# Side-chain substitutions in a minibinder against adenosylcobinamide kinase

Target, adenosylcobinamide kinase from Eubacteriales (possibly one domain of it): MILVTGGAFQGKKEYVIRQFGISTQEMTDGAECSWDELRQCRCLVHFHLFIKRMMEGGEDPSDLCEILMEENPDLIIVTNEVGYGIVPIERFEREYREKCGRICCEIAKEAEEVHRVICGIGQVIKRA

Starting design, a 70-residue minibinder: GRAAQIADLEEIKSLHEEFIEMFQSDIQVVRENMTGGNAGRVEGFIREALAYIAHDRRQIAEIERQIAAL

Co-folded model of the target and the binder:
Amino acid sequence: MILVTGGAFQGKKEYVIRQFGISTQEMTDGAECSWDELRQCRCLVHFHLFIKRMMEGGEDPSDLCEILMEENPDLIIVTNEVGYGIVPIERFEREYREKCGRICCEIAKEAEEVHRVICGIGQVIKRA
Amino acid sequence: GRAAQIADLEEIKSLHEEFIEMFQSDIQVVRENMTGGNAGRVEGFIREALAYIAHDRRQIAEIERQIAAL
């Protein structure tokens, strides 16, 4: 499992294409994907939006790391750092930020590699 | 009560402090990796990040005043 994080619009998709040889056709969109697509895809972009969809639908995303490690352990996960530079005012947005942060920390613990992308520049935080 | 109000303000202050540290770290990373090809993008990022830091510092100062008034 590989985790790629960064603020919105920092060039994470371009980094993944360059670094891992992933085509745009191999990218599954967490904003729209099914559970079956999530279990089978090579690269998931917008993982933070999949979490948001679960929470808006009344589902608890807390087990996502465990599920993905069991069912798709080689997944490349691309996610925004939710709330990067902005303190959220609304209760839901604060809860959403906290959930994303906690789930991403769990994934980072289990991942073989963690990469952070800033301004198009990739930084390897954790190596295999 | 008062203790709960202070705890809420301290939590928000802590978030602003975390963002300052994050932006300072990110500025360092992009400066160390600046090239002729990305210089404009890096300079734009640094300018924006410094503005966020200034905002966070103003928010911390306001929170400290509110805590002192309780």

The site on the target combined a loop spanning Gly83 to Ile89, neighboring helical arginines, and a strand-and-loop segment from Arg116 to Gln123. In the starting design, the binder's first helix set Leu15, His16, Phe19, Met22 and Phe23 against the loop, and Asp26, Val29, Val30 and Asn33 against the segment. Arg41 and Phe45 reached that same segment from the binder's second helix.

All structures and binding effects described here were predicted by computation, not measured.

## Mutant 1: Phe45→Met

Phe45→Met, in the binder's second helix, was computed to be unfavorable. The phenylalanine ring had rested on target Ile118 and Cys119, and the mutant could not be placed reliably on the target. A flexible thioether may have been a poor substitute for a broad, rigid ring. The starting design was retained.

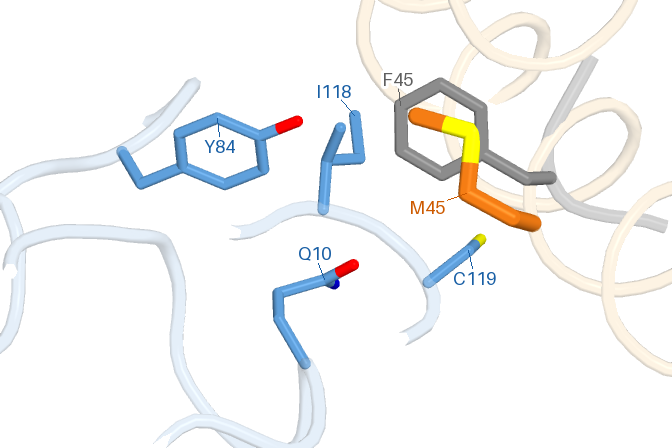
Phe45→Met, with the old side chain in gray, the new one in orange, and target Gln10, Tyr84, Ile118 and Cys119 in blue. In every panel, a dashed line is a polar contact in that particular model; only those that persist from model to model count as bonds in the text.

## Mutant 2: Val30→Leu

In the first helix, Val30→Leu gave an unfavorable prediction and was dropped. Valine had lain against target Ile118 and Ile121, whereas no dependable arrangement emerged with leucine. Both are hydrophobic, which suggested that the difficulty was leucine's longer reach or different branching.

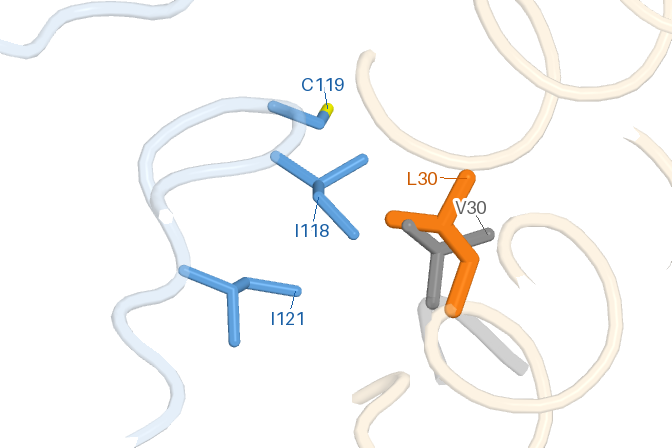
Val30→Leu beside target Ile118, Cys119 and Ile121.

## Mutant 3: Phe19→His

The computed effect of Phe19→His was strongly favorable. Phenylalanine had made nonpolar contact with target Gly85, Ile86, Val87 and Arg97. Histidine still touched Val87 and formed hydrogen bonds to the backbone of Gly83, Tyr84 and Gly85, so a smaller, polar ring plausibly suited the loop's exposed peptide groups.

Elsewhere, binder Ile12 and Leu15 met target Arg94 and binder Phe45 met target Tyr84, while binder Phe23 left target Gly85. This mutant became the best design so far.

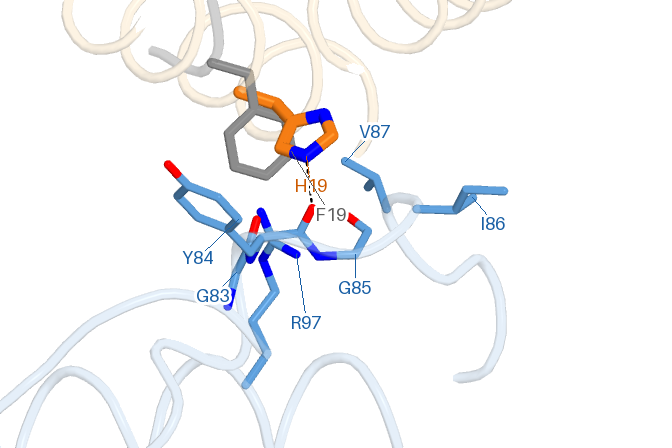
Phe19→His with target residues Gly83 to Val87 and Arg97.

## Mutant 4: Glu11→Arg, Val29→Glu and Tyr52→Arg

Together, Glu11→Arg, Val29→Glu and Tyr52→Arg were computed to be strongly unfavorable, and none was kept. In the best design so far, Glu11 formed a salt bridge with target Arg94, Val29 lay on target Ile118 and Gln123, and Tyr52 touched target Ile86. The mutant's position on the target was uncertain. Repulsion between arginines, or new charges beside the target's isoleucines, could have been responsible, but the effects were not separable.

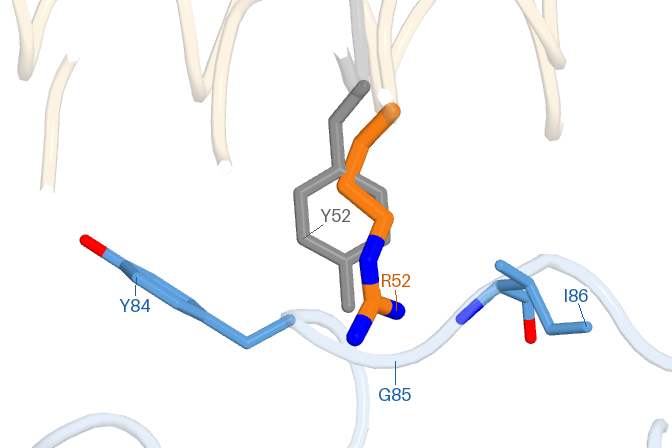
Tyr52→Arg near target Tyr84, Gly85 and Ile86.

## Mutant 5: Glu11→Gln, His19→Met and Gln24→Ser

The prediction for Glu11→Gln, His19→Met and Gln24→Ser was favorable, and all three entered the best design so far. Gln11 replaced the salt bridge to target Arg94 with a hydrogen bond. Met19 gave up histidine's backbone hydrogen bonds and lay against target Tyr84 and Val87. Position 24 had no lasting contact before or after.

Binder Glu18 gained a salt bridge with target Arg97, and binder Phe23 and Tyr52 reached target Gly85. Binder Phe45 and Tyr52 parted from target Tyr84 and Ile86, respectively. The new contacts may have outweighed those lost, though no single substitution could be credited.

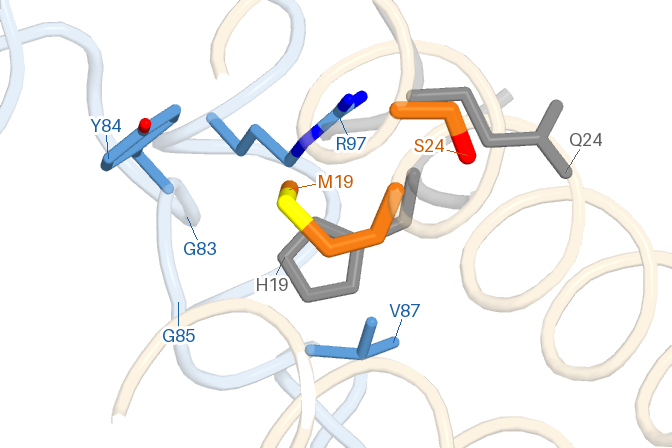
His19→Met and Gln24→Ser with target Gly83, Tyr84, Gly85, Val87 and Arg97.

## Mutant 6: Val30→Phe

Val30→Phe had a large unfavorable computed effect, so valine stayed. Its contacts with target Ile118 and Ile121 gave way to a complex that could not be modelled with confidence. As with leucine earlier, the likely explanation was too little room for a bigger side chain.

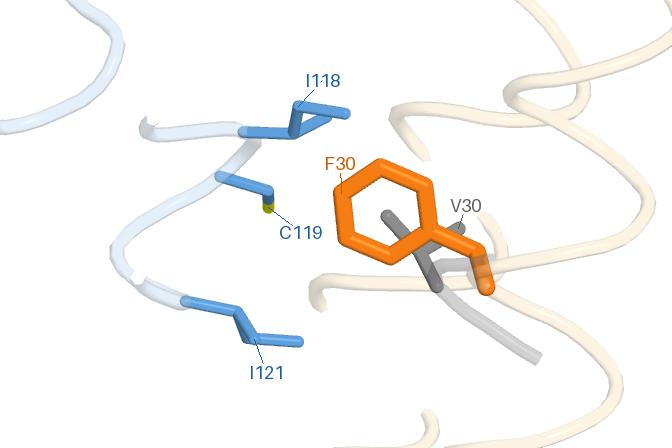
Val30→Phe beside target Ile118, Cys119 and Ile121.

## Mutant 7: Met22→Ile

Met22→Ile, midway along the first helix, was computed to be favorable and was carried into the best design so far. Both side chains leaned on target Tyr84, so the contacts alone did not explain the gain. Isoleucine has fewer rotatable bonds and may have met the ring at a smaller cost in flexibility.

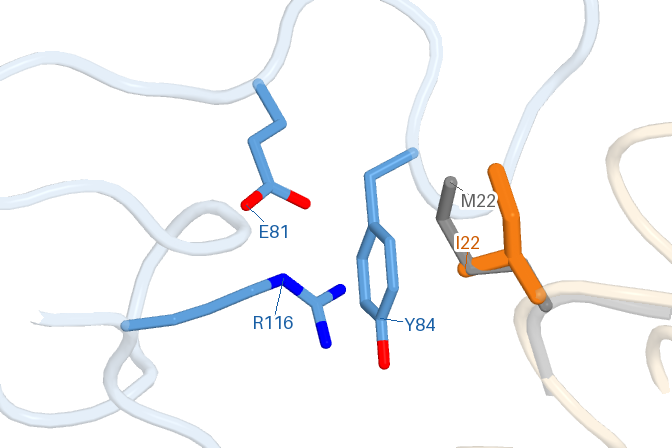
Met22→Ile with target Glu81, Tyr84 and Arg116.

## Mutant 8: Val30→Leu

Introduced into the design that now carried Ile22, Val30→Leu was again predicted to be unfavorable and was set aside. Leucine kept valine's contact with target Ile118 but exchanged Ile121 for Cys119, and binder Phe45 gained contact with target Tyr84. The longer side chain seemed to fit only by altering the local packing.

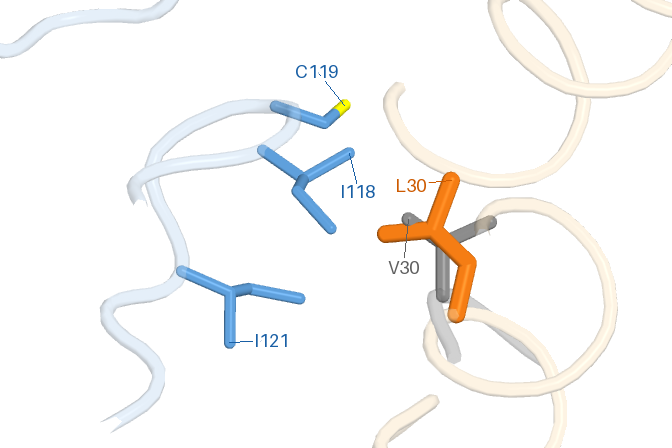
Val30→Leu among target Ile118, Cys119 and Ile121.

## Mutant 9: Val29→Ile

Val29→Ile was computed to be essentially neutral, leaving the best design so far unchanged. Isoleucine touched target Ile118 and Gln123, just as valine had. This first-helix position apparently had room for an extra carbon but drew no benefit from it.

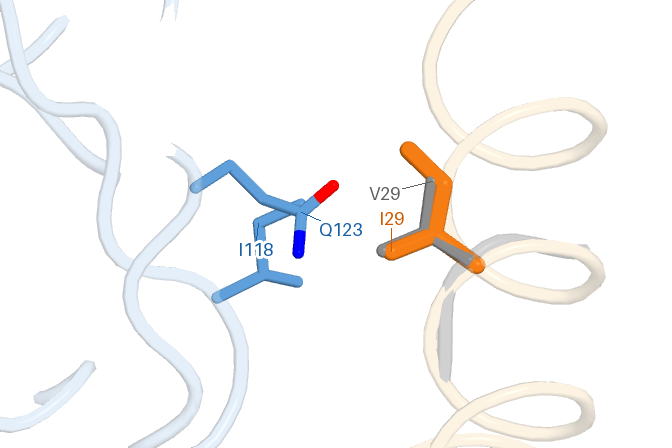
Val29→Ile next to target Ile118 and Gln123.

## Mutant 10: Tyr52→Asn

On the second helix, Tyr52→Asn came out as unfavorable in the computation and was not adopted. In the best design so far, tyrosine lay across target Gly85 and Ile86, whereas asparagine made no persistent contact. The small amide was probably too short to reach the loop and cover its nonpolar surface.

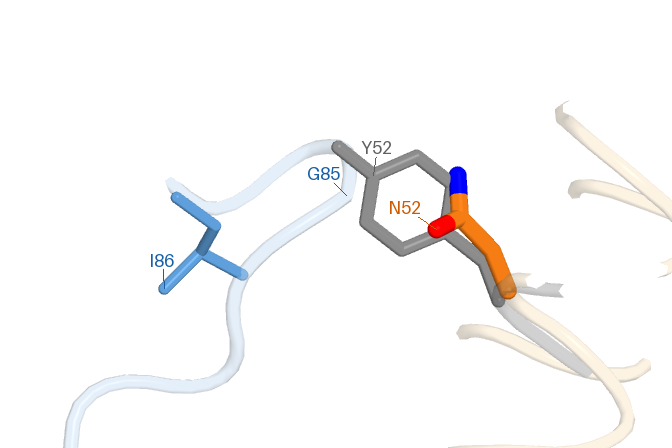
Tyr52→Asn with target Gly85 and Ile86.

## Mutant 11: Glu18→His, Met19→Ala and Phe23→Leu

Combining Glu18→His, Met19→Ala and Phe23→Leu gave a strongly unfavorable prediction, and the set was discarded. Glu18 had paired with target Arg97, Met19 had touched target Tyr84 and Val87, and Phe23 had covered target Tyr84 and Gly85. No trustworthy placement was found for the mutant. Removing a negative charge while shrinking two side chains facing the loop probably took away too much support, although each substitution's share was unknown.

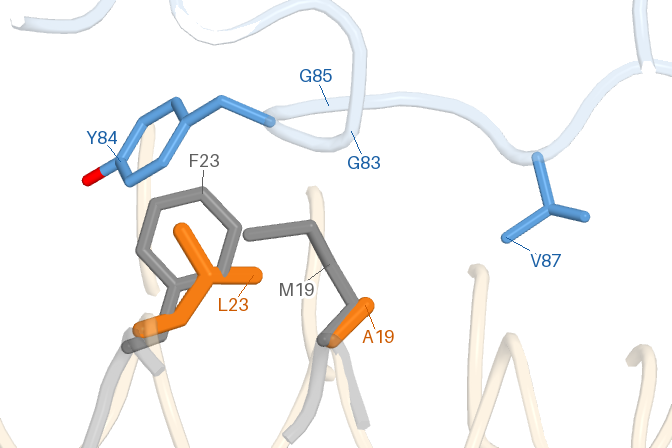
Met19→Ala and Phe23→Leu with target Gly83, Tyr84, Gly85 and Val87.

## Mutant 12: Met19→Arg

Met19→Arg was computed to be unfavorable, and methionine remained. Arginine hydrogen-bonded to the backbone of target Gly85 but lacked methionine's contacts with Tyr84 and Val87. Binder Phe23 and Tyr52 both lost target Gly85, while binder Gln11, Ile12 and Leu15 settled against target Arg94, Ile89 and Pro88, respectively. The long, charged side chain may have changed how the binder sat on the loop, at a cost the new contacts did not repay.

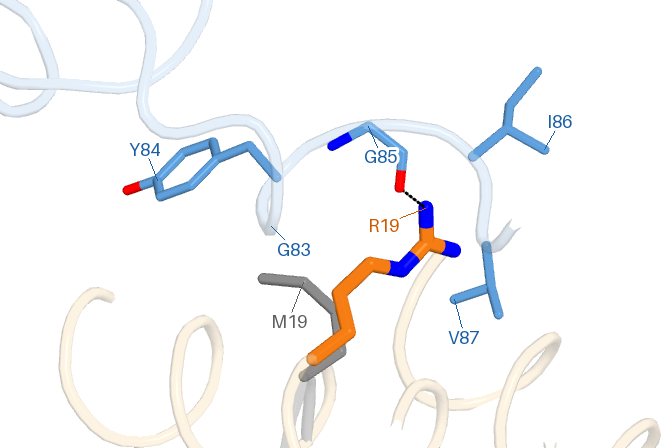
Met19→Arg alongside target residues Gly83 to Val87.

## Mutant 13: Arg41→Leu

For Arg41→Leu, in the second helix, the computed effect was unfavorable, so arginine was kept. It had rested on target Cys119, which leucine only grazed. Arginine's long side chain can serve as a packing surface, and reach may have mattered more here than hydrophobicity.

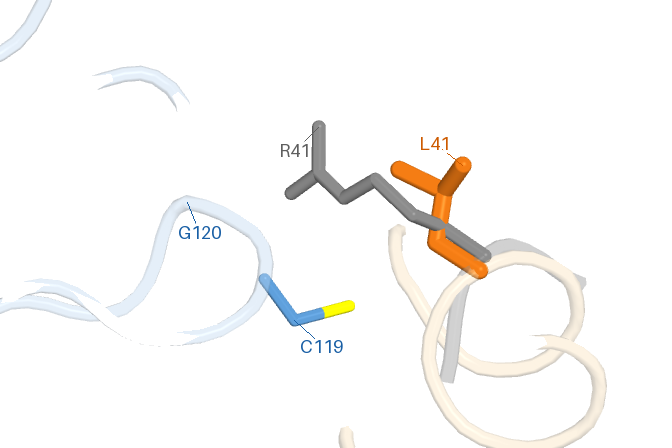
Arg41→Leu near target Cys119 and Gly120.

## Mutant 14: Glu18→Val

Glu18→Val was predicted to be unfavorable and went no further. The salt bridge to target Arg97 disappeared, and valine found no stable partner. Farther along the first helix, binder Asp8 also lost its salt bridge with target Arg91. These losses pointed to a role for charge pairing on this arginine-rich surface.

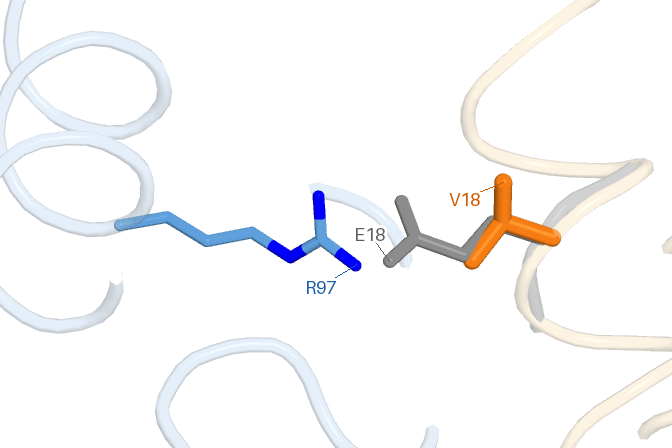
Glu18→Val opposite target Arg97.

## Mutant 15: Val30→Ala

Val30→Ala made little computed difference, and the best design so far kept valine. Where valine had sat on target Ile118 and Ile121, alanine only brushed Cys119 and Ile121. Binder Arg41 gained a hydrogen bond to the backbone of target Gln10, which binder Phe45 now also touched. These additions may have offset the lost packing, at a position that tolerated shrinking better than enlargement.

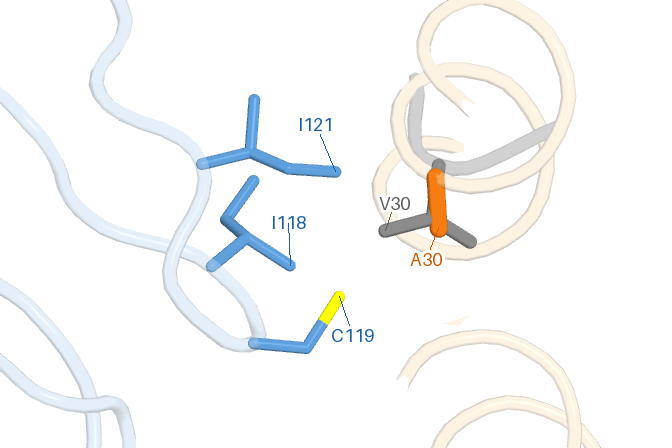
Val30→Ala beside target Ile118, Cys119 and Ile121.

## Mutant 16: Phe23→Tyr, Asp26→Ala and Val30→Leu

Phe23→Tyr, Asp26→Ala and Val30→Leu were jointly computed to be strongly unfavorable, and none was carried forward. Phe23 had touched target Tyr84 and Gly85, and Val30 target Ile118 and Ile121. Asp26 had linked the two parts of the site, hydrogen-bonding to target Tyr84, forming a salt bridge with Arg116 and contacting Ile118.

The mutant's binding geometry was unresolved. Losing the carboxylate was a plausible cause, but Leu30 had been unfavorable alone and the added hydroxyl at position 23 was never tested separately.

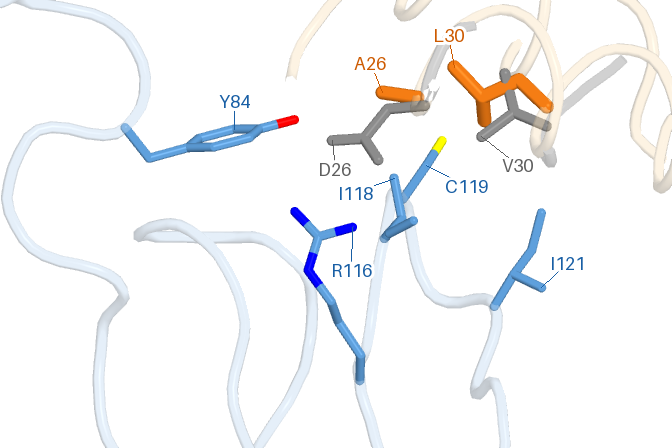
Asp26→Ala and Val30→Leu, superimposed on the earlier design's pose, with target Tyr84, Arg116, Ile118, Cys119 and Ile121.

## Mutant 17: Phe45→Leu

With Phe45→Leu, the prediction was strongly unfavorable, and phenylalanine stayed. Without the ring against target Ile118 and Cys119, the binder had no well-defined position. Since methionine had also fallen short, hydrophobicity alone seemed insufficient, and the ring's size or flat shape probably mattered.

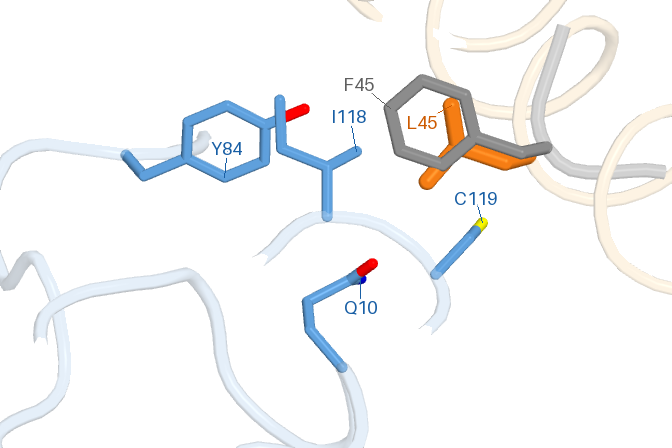
Phe45→Leu with target Gln10, Tyr84, Ile118 and Cys119.

## Mutant 18: Met19→Asn

Met19→Asn was computed to be unfavorable and was not retained. Asparagine kept contact with target Val87 and hydrogen-bonded to Arg97 and the backbone of Gly83, but lost methionine's contact with Tyr84. As with arginine, added hydrogen bonds apparently did not make up for reduced nonpolar packing.

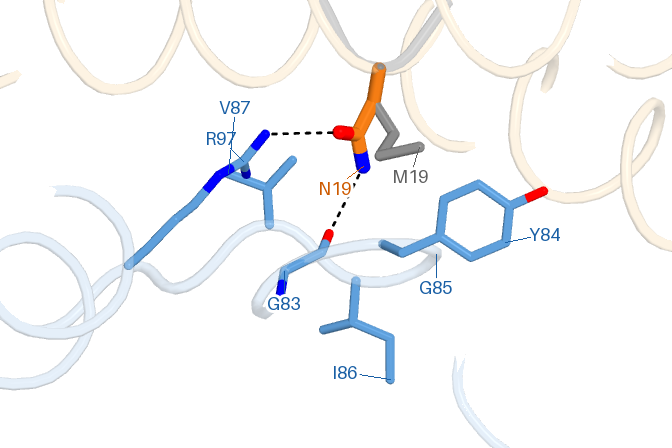
Met19→Asn with target residues Gly83 to Val87 and Arg97.

## The design with Glu11→Gln, Phe19→Met, Met22→Ile and Gln24→Ser

Mutant 7 was the best design overall, having reached Met19 by way of histidine. It was computed to be far more favorable than the starting design, and its interface was predicted with confidence.

Final sequence: GRAAQIADLEQIKSLHEEMIEIFSSDIQVVRENMTGGNAGRVEGFIREALAYIAHDRRQIAEIERQIAAL

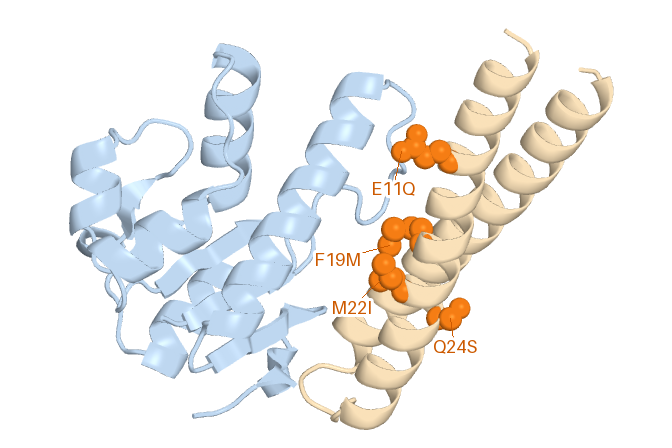
The whole final complex, with the target in pale blue, the binder in pale orange, and side chains that differ from the start as orange spheres.

## What the predictions favored against this target

Over the target loop around Tyr84 to Val87, the predictions favored a largely nonpolar binder face made of Leu15, His16, Met19, Ile22, Phe23 and Tyr52. Isoleucine was preferred to methionine at position 22, and tyrosine to asparagine at 52. At position 19, histidine was much preferred to phenylalanine, and methionine was preferred to arginine or asparagine, suggesting that fit mattered beyond hydrogen bonding alone. Methionine and histidine were never compared in isolation.

Facing target Arg91, Arg94 and Arg97, the favored design offered Asp8, Gln11 and Glu18, with the clearest evidence for an acidic side chain at position 18. Binder Asp26 tied target Arg116 to Tyr84, although its individual contribution was not isolated.

Around target Ile118 to Gln123, the predictions favored an aromatic ring at binder position 45, arginine over leucine at 41, valine or isoleucine at 29, and a small side chain, valine or alanine, at 30. They argued against enlarging position 30, replacing Phe45 with a nonaromatic side chain, shortening Tyr52 or removing the charge of Glu18.